Designing a minibinder against a winged helix-turn-helix regulator

The target is a winged helix-turn-helix transcriptional regulator from Micrococcales, possibly one domain of it: MTVVPETGECAPTTAHAISSDAAAMVAGTLKAMADPLRLRMLSAIAADPRGECCVCDLAELADVSQPTVSHHLKVLREADLLLSERRGTWVYYRIAPARRDAVTDLLSTFATAATPDAGEVNALTSS

The starting binder has 66 residues: SNEEYDIAEFLYDHYGLDPDSEGDKRYLEDMFKALLKDGVLTEESFEEALEAKEEVFEEMRRKKNQ

Structure prediction before any mutation:
């Protein structure tokens, strides 16, 4: 949080590309996310105060049948983006932390390169 | 195919279906009809899903009786 990485001309962190295995995993996760309904479902799960939803709640979001929502949950779970847990009659879904972090880490590298203040912050810190 | 079997097995587990319930077998069939209507299944894959439904219920009944 409070630590700003040291900057250098060719810093090891900027030269360290994601491994090919991690790239394949993240690409598979992103492909599973590449659907408007699945993105809305993921957004709803992430926005829930407890970070989880059941199929009934998601079906109201989508204006499609519950079996269709369940199918999309299967797609996301098979990509290891969602974890599930049966609690009595209901199955609850939450975002898998490892896949969330892997996707977020990749995207943060892209976001850092695109930030107009990244150079100024680094210059102020390193100067 | 394996895809339709995986869908049938997933729905079976997700909705907690009873392998001895003919009503639950009909319920899974109705779920496949909804998937067809919503465009998840094609006419061809719907027929495969009906076969997969029978296979899943037979397998789960067999496991229950072991």
């Amino acid at each position: 949080m409070t630590v700003v990485p040291e900057t250098g001309e060719c810093a090891p962190t900027t030269a360290h590309a994601i491994s090919s295995d991690a790239a394949a995993m993240v690409a598979g996760t992103l492909k599973a996310m590449a659907d408007p309904l699945r993105l809305r479902m993921l957004s709803a799960i992430a926005a829930d105060p407890r970070g989880e939803c059941c199929v009934c709640d998601l079906a109201e979001l989508a204006d499609v049948s519950q079996p269709t929502v369940s199918h999309h949950l299967k797609v996301l779970r098979e990509a290891d983006l969602l974890l599930s847990e049966r609690r009595g009659t209901w199955v609850y879904y939450r975002i898998a932390p490892a896949r969330r972090d892997a996707v977020t880490d990749l995207l943060s590298t892209f976001a850092t390169a695109a930030t107009p203040d990244a150079g100024e912050v680094n210059a102020l810190t390193s100067s | 195919s394996n895809e339709e079997y995986d869908i049938a097995e997933f729905l079976y587990d997700h909705y907690g279906l009873d392998p001895d319930s003919e009503g639950d077998k009909r319920y899974l069939e109705d779920m496949f009809k909804a998937l067809l209507k919503d465009g998840v299944l094609t006419e061809e894959s719907f027929e495969e899903a009906l076969e997969a439904k029978e296979e899943v219920f037979e397998e789960m009944r067999r496991k229950k009786n072991q």

The site centres on a target helix carrying Gln66, Pro67, Thr68, Ser70, His71, Lys74 and Arg77. Ser65 lies just before it, and nearby strands supply Arg86, Trp90, Val91 and Tyr93. The binder approaches with two helices and a loop. All structures and effects on binding here are computed, not measured.

Each round makes substitutions in the incumbent, the best design so far. Substitutions always refer to the binder.

Round 1. How does I7Y + Y15R fare? Both sit in the binder's first helix, where Ile7 rests against the target's Lys74, and Tyr15 lies against Ser70, hydrogen-bonding to it and to the Gln66 backbone.

Result: A large predicted loss, with no reliable binding arrangement. Arginine may be a poor replacement for a ring at Ser70, though either substitution could be responsible.

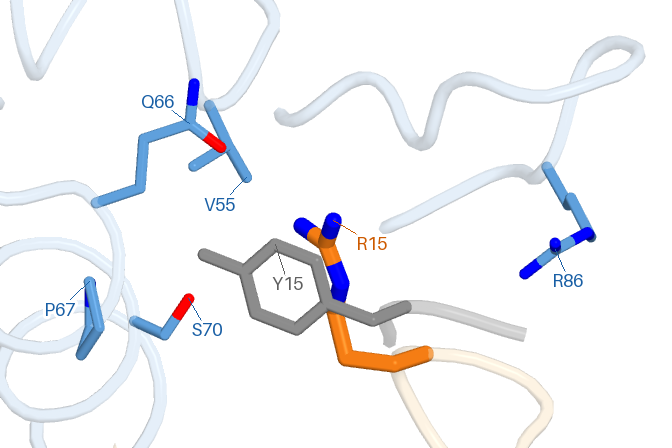
Y15R near the target's Gln66, Pro67 and Ser70, with the old side chain gray, the new one orange and target residues blue. Dashes in these pictures mark polar contacts in a single prediction; the text goes by what most predictions agree on, which may be fewer bonds.

Round 2. What about M31Y + L35V, in the second helix? Met31 and Leu35 both cover the target's Pro67, and Leu35 also reaches Thr68.

Result: The pair underperforms badly in silico, and its placement is uncertain. A bulky ring and a shortened side chain may fit the proline less snugly.

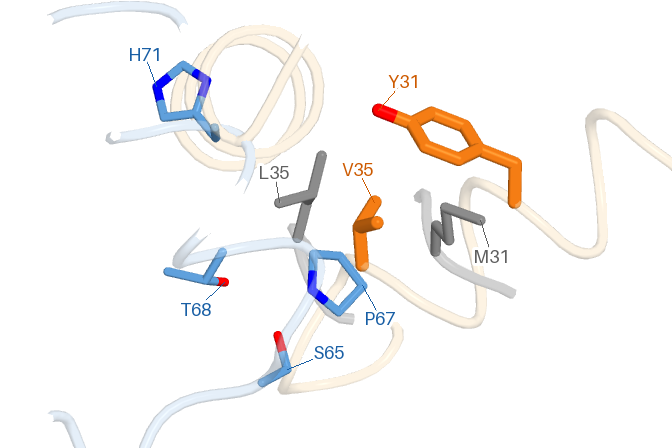
M31Y + L35V laid onto the earlier design's pose, near the target's Pro67, Thr68 and His71.

Round 3. What follows from D13Q + V40L? Asp13, in the first helix, hydrogen-bonds through its backbone to the target's Arg86. Val40, in the loop, touches His71.

Result: A predicted loss, with no dependable pose. Removing a negative charge near Arg86 could matter, as could reshaping the loop contact.

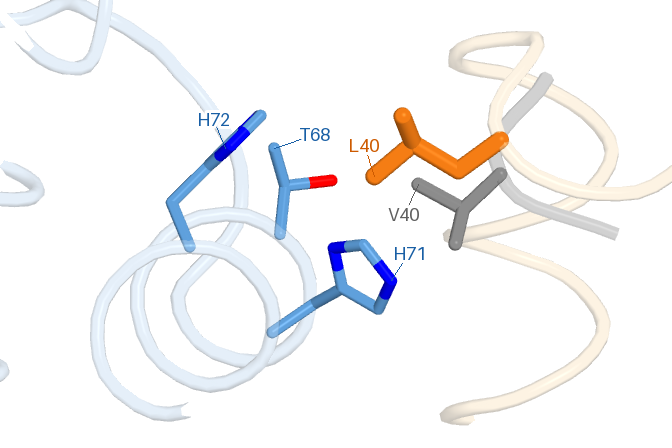
V40L beside the target's Thr68, His71 and His72.

Round 4. How does I7T + F10Y compare? Ile7 meets the target's Lys74, while Phe10, a helical turn along, lies against Ser70, Lys74 and Arg77.

Result: This variant underperforms in silico and cannot be placed with confidence. Both substitutions add a hydroxyl, which may be unwelcome against the hydrocarbon stems of lysine and arginine.

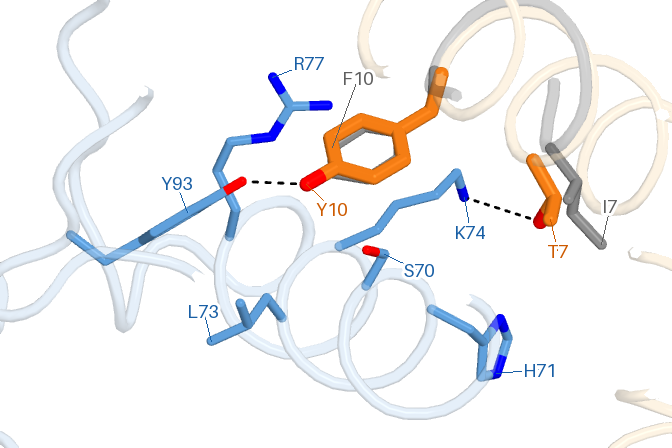
I7T + F10Y near the target's Ser70, Lys74 and Arg77.

Round 5. What does F10M do alone? It puts a flexible chain where the ring meets the target's Ser70, Lys74 and Arg77.

Result: The model predicts a loss and offers no trustworthy pose. Methionine is also hydrophobic, so the broad, flat shape of the ring probably matters.

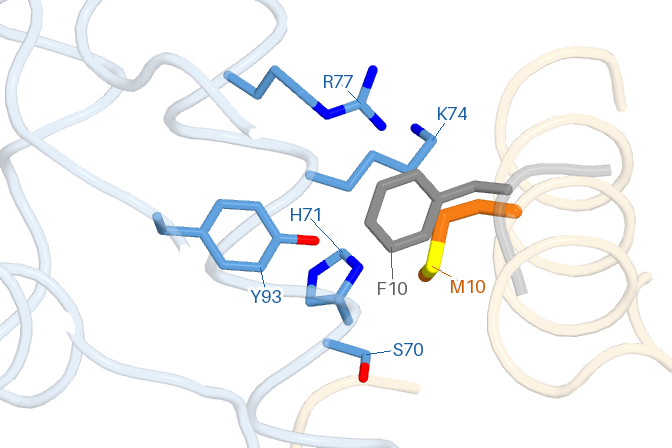
F10M facing the target's Ser70, Lys74 and Arg77.

Round 6. What happens with L11F + T42S? Leu11, in the first helix, only grazes the target's Pro67 and Ser70. Thr42, in the loop, makes no lasting contact.

Result: A predicted gain, and the pair becomes the incumbent. Phe11 settles against Pro67, Ser70 and His71, while Ser42 stays clear of the target. The ring plausibly fills spare room, although its effect is not isolated.

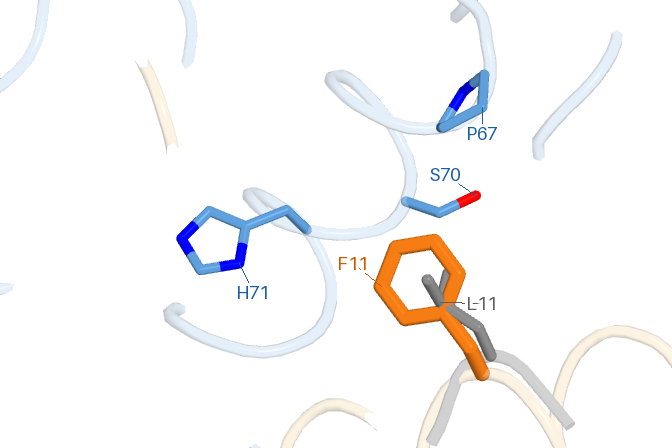
L11F beside the target's Pro67, Ser70 and His71.

Round 7. Where does Y15D lead? The binder's Tyr15 both leans on and hydrogen-bonds to the target's Ser70.

Result: To a steep predicted loss, with no clear pose. Aspartate can accept hydrogen bonds, but probably lacks the reach and surface of tyrosine.

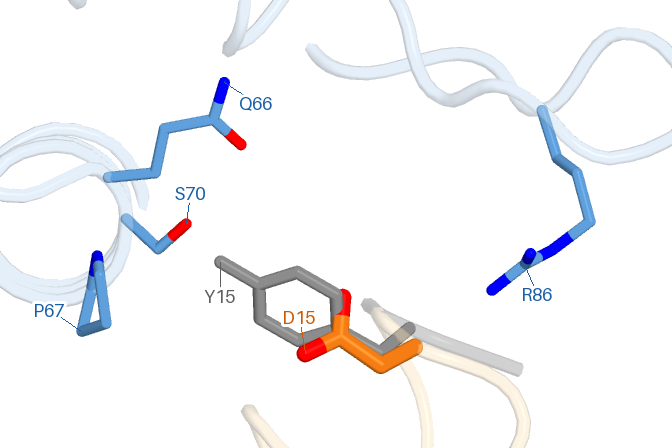
Y15D near the target's Gln66, Pro67 and Ser70.

Round 8. How does the second helix respond to M31I + D38Q? Met31 touches the target's Pro67. Asp38 hydrogen-bonds to Thr68 and to the side chain and backbone of Ser65.

Result: The variant underperforms by a wide margin in silico, leaving its position unresolved. A short carboxylate suits the hydroxyls at the start of the target helix, and glutamine may not. Isoleucine's branching could also contribute.

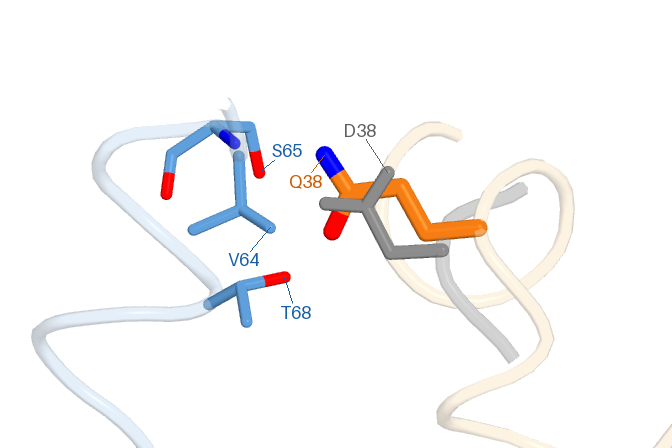
M31I + D38Q, with D38Q shown laid onto the earlier design's pose near the target's Val64, Ser65 and Thr68.

Round 9. What is the effect of F11D? The binder's Phe11 currently covers the target's Pro67, Ser70 and His71.

Result: A large predicted loss, without a credible pose. Aspartate likely gives up the ring's packing and puts a charge where water has little access.

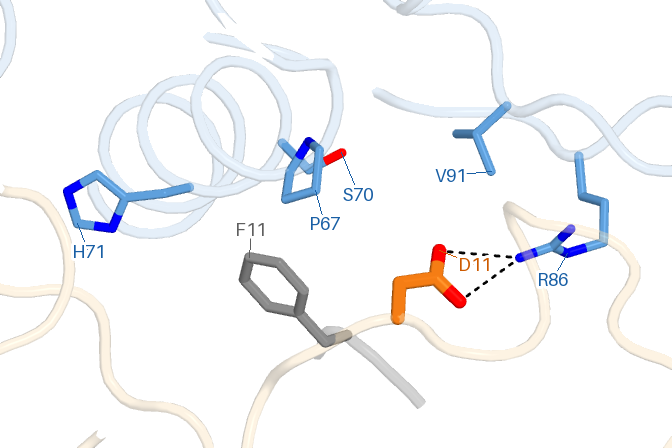
F11D near the target's Pro67, Ser70 and His71.

Round 10. What about F10L + A34R? Phe10 rests on the target's Ser70, Lys74 and Arg77, and Ala34, in the second helix, sits against Pro67.

Result: The pair falls far below the incumbent in silico, with no settled arrangement. Leucine may cover too little, arginine may crowd the proline, or both.

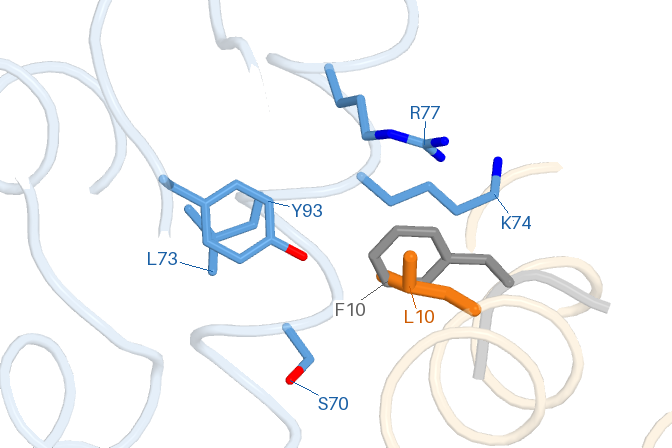
F10L near the target's Ser70, Lys74 and Arg77.

Round 11. How does H14Y + A34Y perform? His14, in the first helix, touches the target's Val91 and Tyr93, hydrogen-bonds to Tyr93, and bonds through its backbone to Arg86. Ala34 contacts Pro67.

Result: The predicted loss is large, and the pose is uncertain. Both side chains grow, so crowding at either position is plausible.

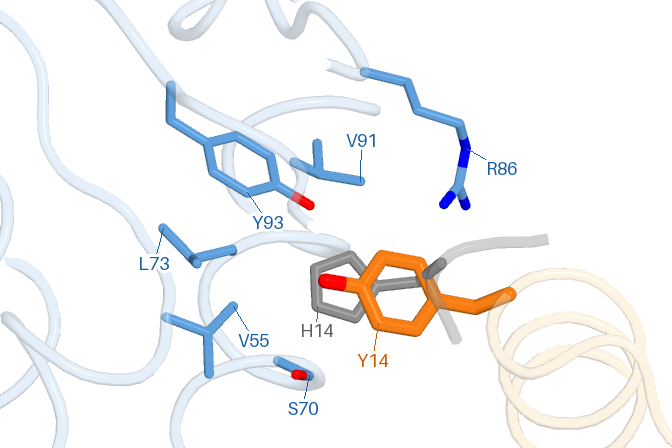
H14Y among the target's Arg86, Val91 and Tyr93.

Round 12. What comes of F10G? It removes the side chain that meets the target's Ser70, Lys74 and Arg77.

Result: It underperforms severely in silico and has no reliable placement. Glycine leaves that patch uncovered and may also loosen the binder's helix.

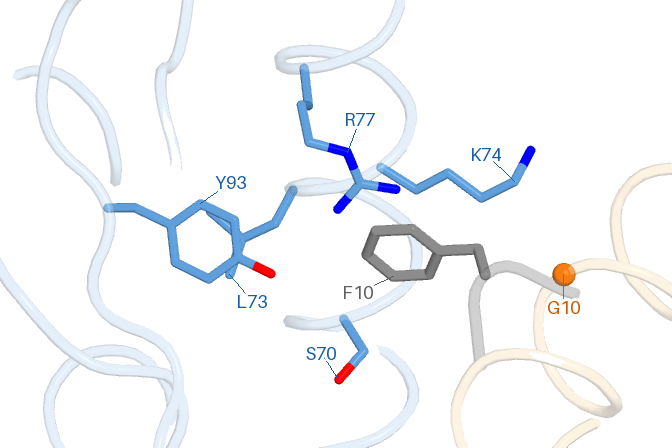
F10G opposite the target's Ser70, Lys74 and Arg77.

Round 13. What does H14E do? The binder's His14 sits against the target's Val91 and Tyr93, with hydrogen bonds to Tyr93 and, from its backbone, Arg86.

Result: It outperforms the incumbent in silico and replaces it. Glu14 keeps those hydrogen bonds and the Val91 contact, and adds a salt bridge to Arg77. The binder's Tyr15 also gains a hydrogen bond to Gln66. A negative charge probably suits this arginine-flanked spot.

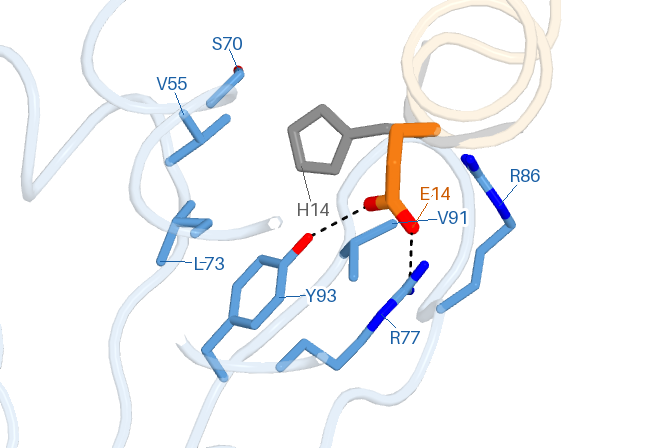
H14E among the target's Arg77, Arg86, Val91 and Tyr93.

Round 14. How does F11Y + V40I compare? Phe11 contacts the target's Pro67, Ser70 and His71, and Val40 now touches Thr68 and His71.

Result: The pair brings a predicted gain and is carried forward. Tyr11 still lies against Pro67 and Ser70, and hydrogen-bonds to the target backbone at Pro67 and His71. Ile40 keeps valine's partners. The new hydroxyl or fuller loop packing may explain the gain.

Elsewhere, Glu14 comes to rest on Tyr93 but loses its salt bridge, so that bridge seems dispensable. Leu35 leaves Thr68, and Asp38 loses its bond to the Ser65 backbone.

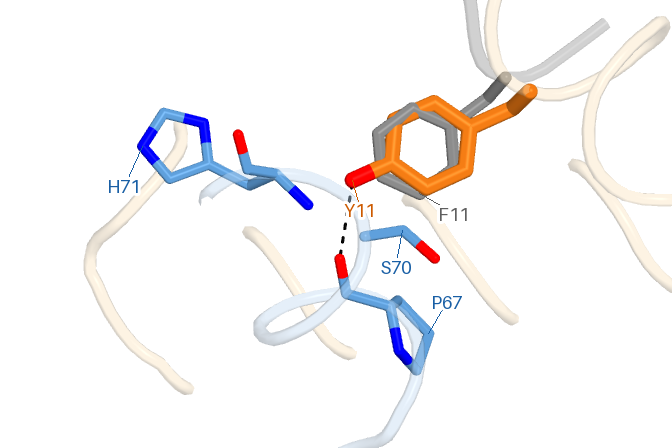
F11Y beside the target's Pro67, Ser70 and His71.

Round 15. What happens with I7L + Y15H? Ile7 now only brushes the target's Lys74. Tyr15 lies against Gln66, Ser70 and Trp90 and hydrogen-bonds to the first two.

Result: A large predicted loss. Leu7 makes fuller contact with Lys74, but His15 hardly reaches Gln66 and Ser70. Losing tyrosine's contacts is the likelier cause, consistent with round 7.

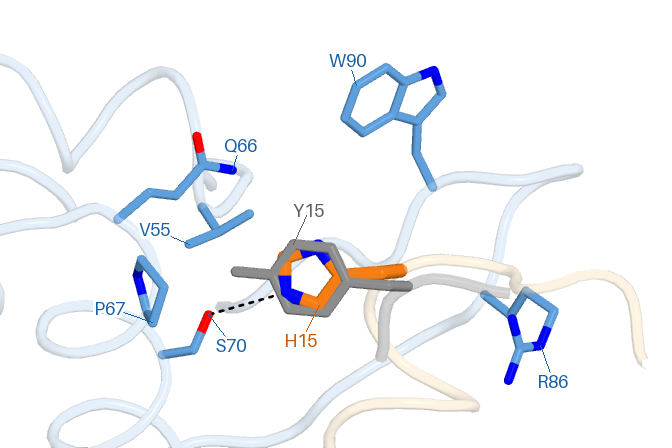
Y15H near the target's Gln66, Ser70 and Trp90.

Round 16. What is the effect of F10W? The binder's Phe10 still lies against the target's Ser70, Lys74 and Arg77.

Result: A predicted tie, so the incumbent stays. Trp10 keeps Ser70 and Lys74 and trades Arg77 for Leu73, while Asp38 regains the Ser65 backbone bond and packs against Thr68. A large, mostly nonpolar ring appears sufficient here.

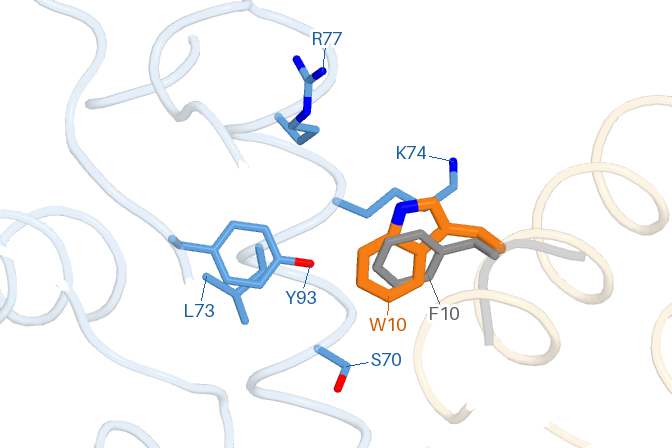
F10W near the target's Ser70, Leu73, Lys74 and Arg77.

The best design comes from round 14. It carries L11Y + H14E + V40I + T42S and far outperforms the start in silico, with a confidently modelled interface: SNEEYDIAEFYYDEYGLDPDSEGDKRYLEDMFKALLKDGILSEESFEEALEAKEEVFEEMRRKKNQ

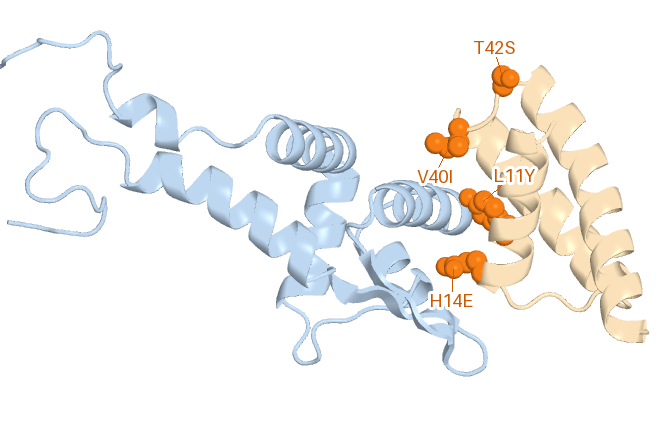
The final complex, with the target pale blue, the binder pale orange and side chains that differ from the start as orange spheres.

For this target, the predictions favor aromatic rings along the binder's first helix. Position 10 suits phenylalanine or tryptophan against the target's Ser70 and Lys74. Position 11 suits phenylalanine or tyrosine over Pro67, and position 15 suits tyrosine reaching Gln66, Ser70 and Trp90. Glutamate is favored over histidine at 14, beside Tyr93 and the arginines.

The best design also keeps Met31, Ala34 and Leu35 around the target's Pro67, Asp13 by Arg86 and Asp38 bonded to Ser65 and Thr68, with Ile40 against Thr68 and His71. These positions were varied only in pairs, so their individual needs are less certain. The predictions argue against methionine or glycine at 10, aspartate at 11 or 15 and, more tentatively, bulky side chains at 34.